Engineer: The target is a prevent-host-death family protein from Sphingobacteriaceae: MEKVMETQFVTDATGTPVRVIMDYQDYVKIAEQLHLPLTATTTVKERNPLDWYSLTESANSILNGLVALASRETRKEQNKPNPDQKRIEGLGKLRKEVIEALNDNENFSSQERMEHVIEKYSPILLAEKKKLQF

The starting design is a 75-residue minibinder: MERIMRRLERLERRLDRYARQGNEIAVQLRGFARRLLARMRAAIREGWGEDVEQAMVRRGENLARLVEEALRRMS

This is the structural model for those sequences.
Amino acid sequence: MEKVMETQFVTDATGTPVRVIMDYQDYVKIAEQLHLPLTATTTVKERNPLDWYSLTESANSILNGLVALASRETRKEQNKPNPDQKRIEGLGKLRKEVIEALNDNENFSSQERMEHVIEKYSPILLAEKKKLQF
Amino acid sequence: MERIMRRLERLERRLDRYARQGNEIAVQLRGFARRLLARMRAAIREGWGEDVEQAMVRRGENLARLVEEALRRMS
């Protein structure tokens, strides 16, 4: 019965594995079978968990900012003598999309997904803020 | 959402002691807590809606767990 080794893979942006993480004892067994040297030349410290949360904070800040902007601008438009209903509908659609993104746990499941959220919504937030400049 | 906001406020105060002593992790976590609390207060004040508040509660619970684990390691 073959021994099952627990391994983890680090992938690039295309999903191709480029590094492997394995138990050191398993590595030793493989290296001995292949007559490879066992001397480690480089060590890698574990990443600080705050590195991951910084991405979470950035994504949430952008999405919360869009909700806030959409809510405030809808209220401002509704209070005008002749409200632009097309603008109100557009802000409502934006707000709904952003709330769906906030509630989609997959958006916060990995560094890649959070970076995608930031890349998608940061320009949208900037564009909406520029509309408020006269 | 008031329950998680009170929990985060207490955790921010606990972090403040370590942050004043120069603990860089405590400084970062205090910043995260302060920013999330500010957004939570804005959401209530401006009425961003229950769906947004539910998402903020989930994020607040995740942050609170992270802060509590960090405080355990600092003590």

Where do they meet?

Analyst: Binder helices 2 and 3 and their connecting loop lie against a mostly helical site. The target offers nonpolar side chains at L50, Y53, V67, I99 and L102, and polar or charged ones at E57, N60, N64, R72 and N103. Every structure and binding change here is a computed prediction, not a measurement.

Engineer: With the start as the current lead, is V to K at position 52 predicted to be tolerated?

Analyst: No, predicted affinity falls sharply. Binder V52, on helix 3, rests against target V67 and I99, and the variant cannot be placed reliably. That nonpolar patch probably cannot accommodate a charge.

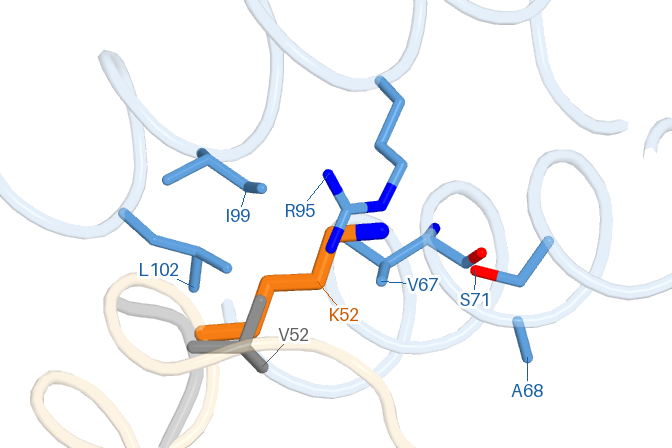
V to K at position 52, overlaid on the earlier pose, with the old side chain gray, the new one orange and target residues, including V67 and I99, blue. Each close-up shows one of several predicted models, with close polar atoms joined by dashes; the text counts only contacts that most of the models share.

Engineer: Is F to V at position 32 expected to keep, gain or lose binding?

Analyst: It is likely to lose a great deal. The ring on helix 2 spans target Y53, S54 and E57. Valine, which yields no dependable pose, is probably too short to cover them.

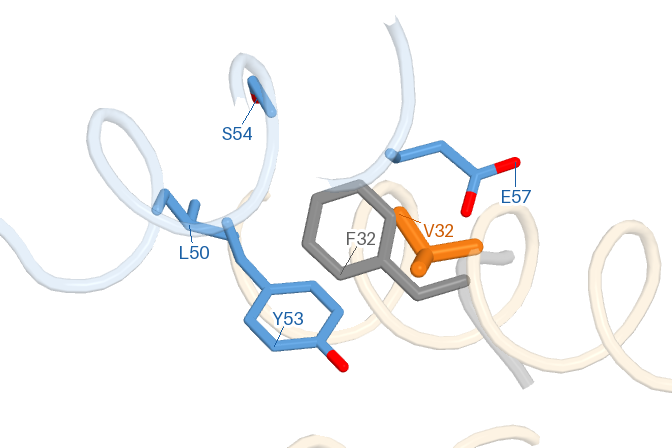
F to V at position 32, beside target Y53, S54 and E57.

Engineer: Would R to N at position 39, with E to D at position 46, be worth keeping?

Analyst: No, modelled binding declines steeply. On helix 2, binder R39 forms a salt bridge with target E57 and hydrogen-bonds to N64, while binder E46 pairs with target R72. The variant's placement is uncertain. Shorter side chains may miss those partners, but either change could be responsible.

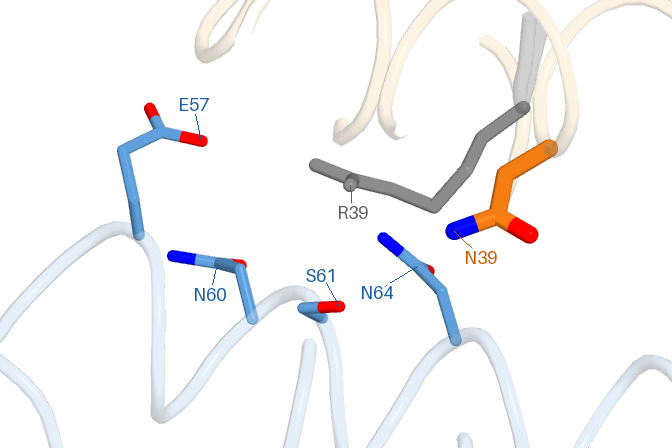
R to N at position 39, near target E57, S61 and N64.

Engineer: Would you expect W to T at position 48 to loosen the hold?

Analyst: Yes, the predicted hold is far looser. From the binder's loop, W48 covers target N64, V67 and A68 and makes a backbone hydrogen bond with R95. No convincing complex emerges with threonine, presumably because it offers so much less surface.

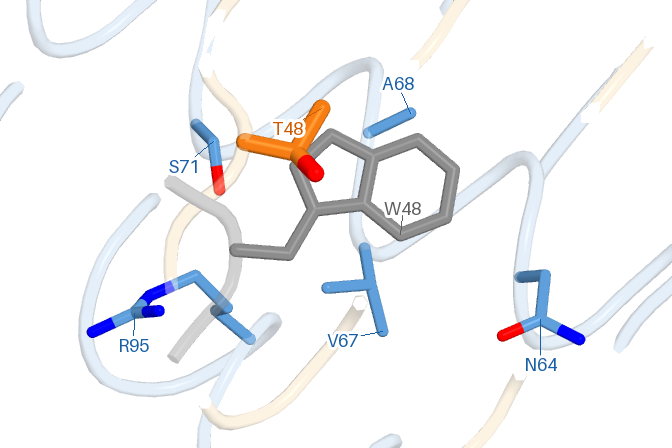
W to T at position 48, by target N64, V67, A68 and R95.

Engineer: If the current lead acquires L to Y at position 29 and D to Y at position 51, which way does binding move?

Analyst: Far downward, most likely. Binder L29 touches target L50, and binder D51 touches target I99. The variant has no trustworthy pose, so crowding by either large ring is only a guess.

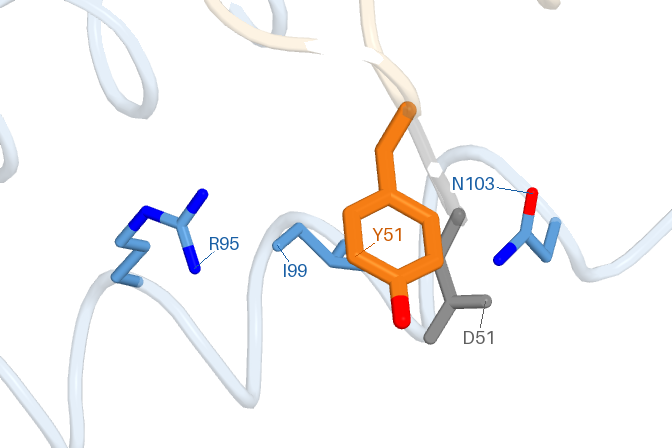
D to Y at position 51, near target R95, I99 and N103.

Engineer: Is R to Q at position 58 predicted to bind worse than the current lead?

Analyst: Yes, the prediction is much worse. Binder R58, on helix 3, hydrogen-bonds to target N103, and with glutamine the pose is unresolved. Glutamine also forms hydrogen bonds, so arginine's reach or charge may matter.

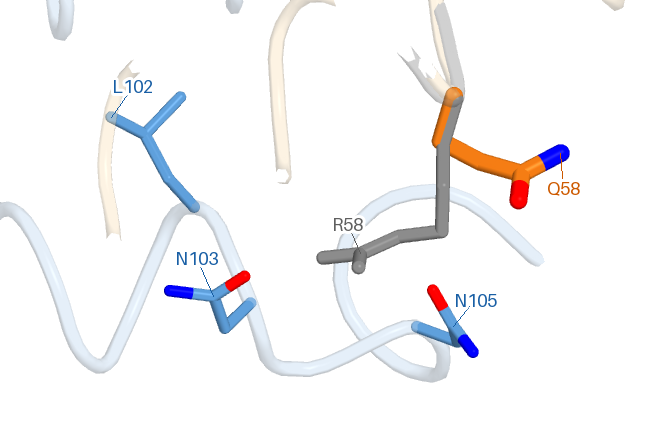
R to Q at position 58, overlaid on the earlier pose beside target L102, N103 and N105.

Engineer: Is R to H at position 35, with E to D at position 46, tolerated?

Analyst: No, computed affinity drops heavily. Binder R35 and E46 form salt bridges with target E57 and R72 respectively, and the variant finds no clear placement. Histidine is mostly uncharged and aspartate is shorter, so either pairing could suffer.

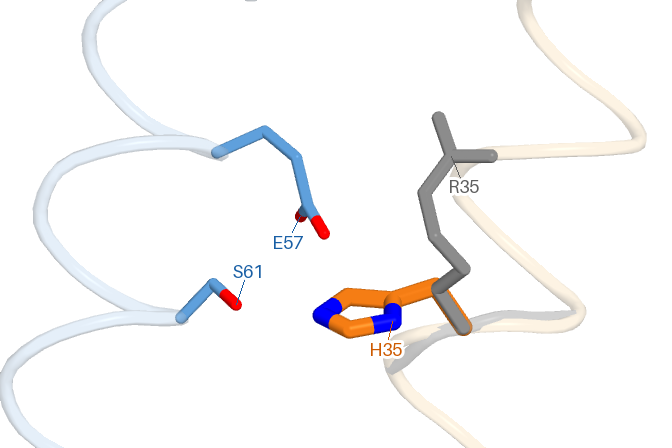
R to H at position 35, overlaid on the earlier pose near target E57 and S61.

Engineer: Should R to E at position 10, with F to Y at position 32, keep, gain or lose binding?

Analyst: A large loss is expected. Binder R10, on helix 1, has no consistent target contact, while binder F32 lies on target Y53, S54 and E57. Without a reliable new pose, contacts cannot distinguish the charge reversal's effect from the added hydroxyl's.

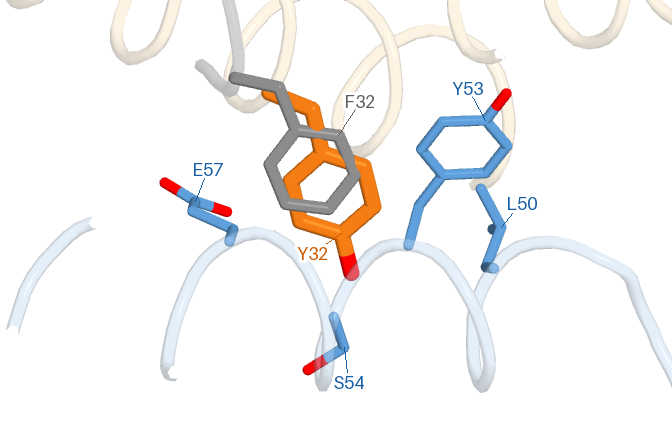
F to Y at position 32, facing target Y53, S54 and E57.

Engineer: Would N to L at position 62 be worth keeping?

Analyst: Yes, predicted binding improves, and this becomes the current lead. The asparagine on helix 3 has no lasting contact, whereas leucine settles against target Y53, plausibly extending the packing around that ring.

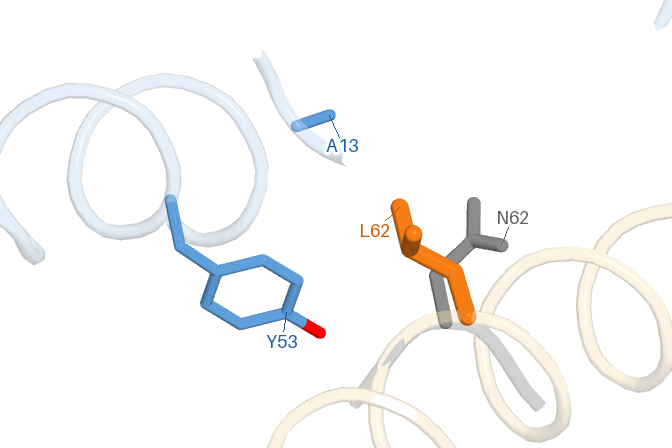
N to L at position 62, beside target A13 and Y53.

Engineer: Would you expect I to D at position 25, with L to E at position 62, to loosen the hold?

Analyst: No, the modelled hold is about the same, so the current lead stays. Binder D25 meets target L50 as isoleucine does, and binder E62 lies against target A13 and Y53. Glutamate's carbon stem may stand in for leucine. Binder R59 also trades hydrogen bonds to target N60 and L102 for a backbone one with Y53.

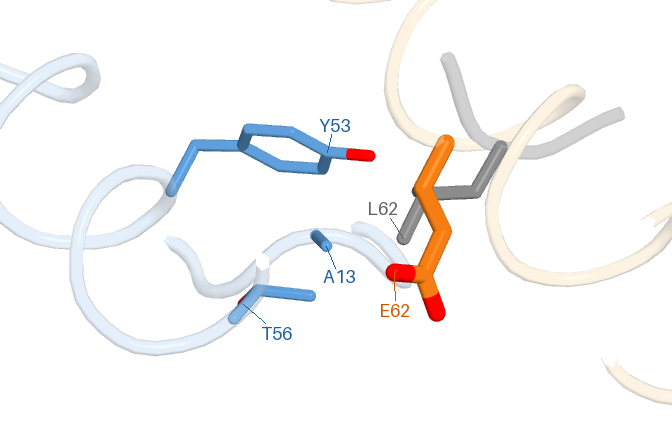
L to E at position 62, near target A13, Y53 and T56.

Engineer: With I to V at position 25 and L to E at position 62, which way would binding move?

Analyst: Probably nowhere; the prediction stays roughly flat. Binder V25 still meets target L50, but binder E62 only grazes target Y53 and T56, and binder R59 loses its hydrogen bonds to target N60 and L102. The thinner contacts do not explain the level result.

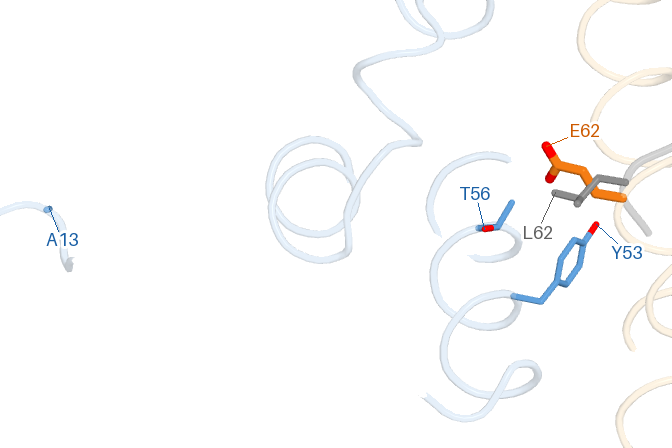
L to E at position 62, with target A13, Y53 and T56.

Engineer: Is F to Y at position 32, alone, predicted to bind worse than the current lead?

Analyst: No, it is predicted to be about equivalent, and phenylalanine stays. Tyrosine covers target Y53, S54 and E57, though no longer L50, so either ring seems to serve. The earlier round's loss may reflect the change at binder position 10, or a background lacking L62.

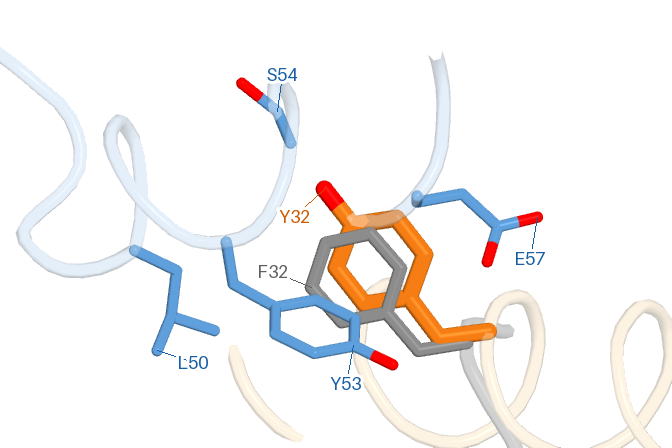
F to Y at position 32, beside target L50, Y53, S54 and E57.

Engineer: Is L to W at position 29, with R to E at position 59, tolerated?

Analyst: Yes, and predicted affinity even improves, making this the current lead. Binder W29 reaches target P49 and Y53 as well as leucine's partner, L50. Binder E59 gives up arginine's hydrogen bonds to target N60 and L102, but packs against Y53 and hydrogen-bonds to it. Enclosing that tyrosine may explain the gain, though neither change can be credited alone. Binder R39, meanwhile, exchanges its salt bridge with target E57 for a hydrogen bond to S61.

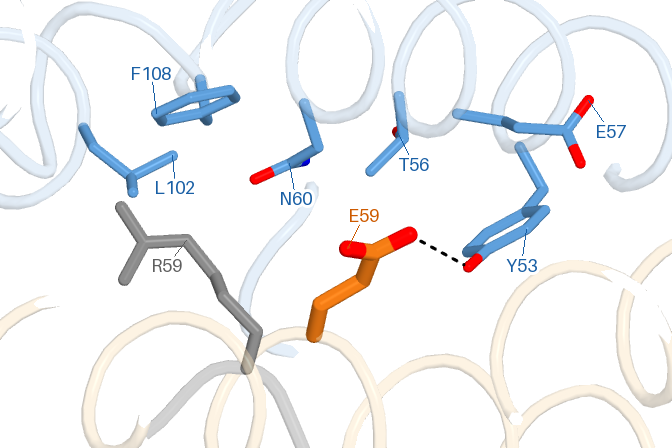
R to E at position 59, among target Y53, N60, L102 and F108.

Engineer: Is R to L at position 39, with L to M at position 62, expected to keep, gain or lose binding?

Analyst: It is likely to lose binding. Binder L39 touches target N64 but cannot make arginine's hydrogen bonds to S61 and N64. Binder M62 meets target T56 instead of A13 and Y53. Either loss could matter.

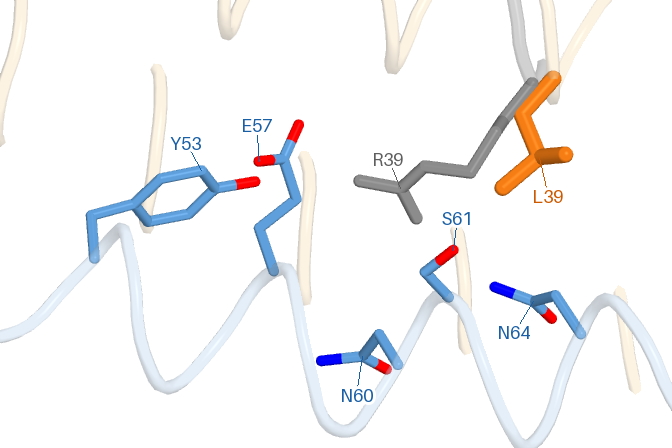
R to L at position 39, near target E57, S61 and N64.

Engineer: Would M to K at position 56, with E to Y at position 59, be worth keeping?

Analyst: No, computed binding declines greatly. Binder K56 hydrogen-bonds to target N64, which methionine only brushes, but binder R39 and W48 lose their contacts there. Binder Y59 keeps target N60 and loses Y53. Lysine may disturb its neighbours, or glutamate's hydrogen bond may be missed.

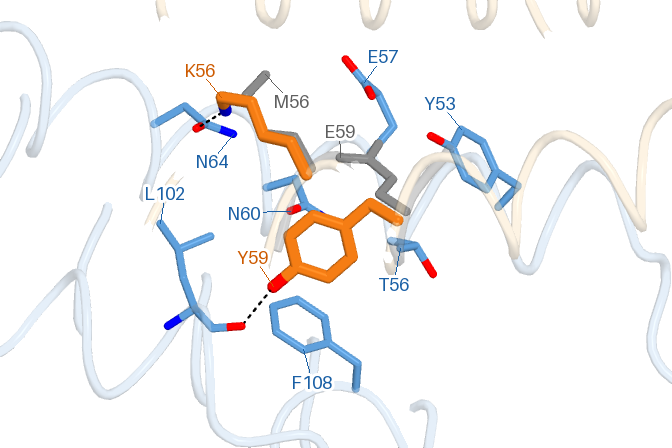
E to Y at position 59 and M to K at position 56, near target Y53, N60 and N64.

Engineer: Would you expect E to R at position 24, with M to L at position 56, to loosen the hold?

Analyst: No, the predicted hold barely changes, and neither is adopted. Binder position 24 has no regular target contact either way, and binder L56, nonpolar like methionine, just skims target N64 as before.

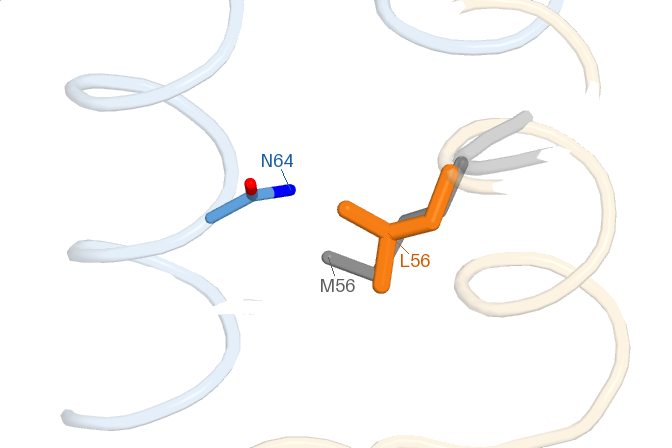
M to L at position 56, beside target N64.

Engineer: With R to N at position 35 and D to H at position 51, which way would binding move?

Analyst: It is expected to stay about level. Binder N35 replaces the salt bridge to target E57 with a hydrogen bond, suggesting that charge is dispensable here. Binder H51 retains the backbone hydrogen bond with target N103.

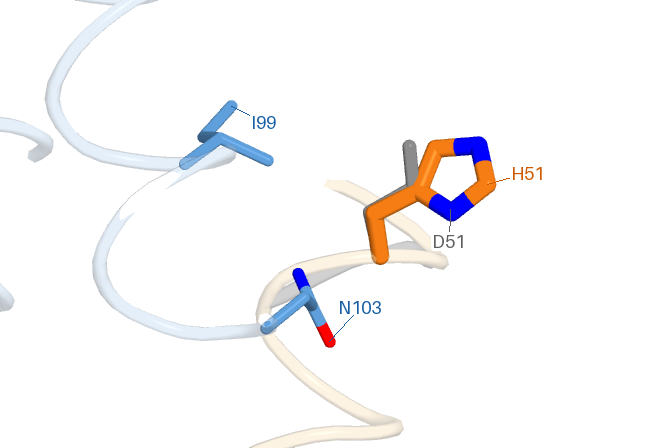
D to H at position 51, near target I99 and N103.

Engineer: Which design ranks highest overall?

Analyst: The current lead, carrying W29, E59 and L62, is predicted to bind far better than the start, with a confidently modelled interface: MERIMRRLERLERRLDRYARQGNEIAVQWRGFARRLLARMRAAIREGWGEDVEQAMVREGELLARLVEEALRRMS

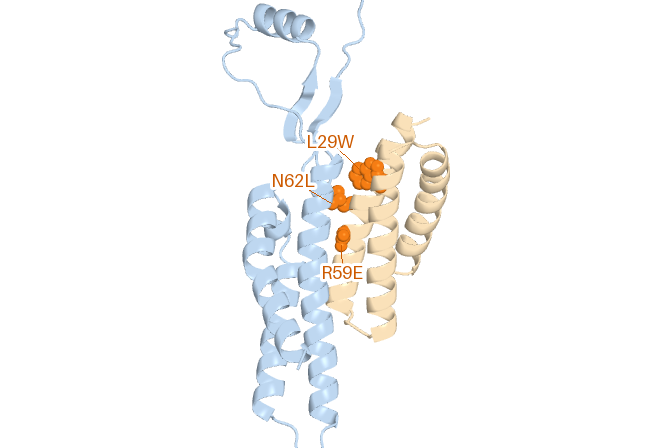
The whole complex, with the target pale blue, the binder pale orange and side chains that differ from the start as orange spheres.

Engineer: What does this target want from a binder?

Analyst: The predictions favor surrounding target Y53 with an aromatic ring at binder position 32, the pair W29 and E59, and leucine at 62, where glutamate also fares comparably in paired changes. Around target V67 and I99, they favor the binder's broad W48 and small, nonpolar V52. They also favor keeping binder R58 for target N103 and, less certainly, binder R39 for target S61 and N64 and binder E46 for target R72.

Binder positions 24, 25, 35, 51 and 56 accept some substitutions. The predictions argue most clearly against shrinking the rings at 32 and 48, putting lysine at 52, or replacing the arginine at 58 with glutamine.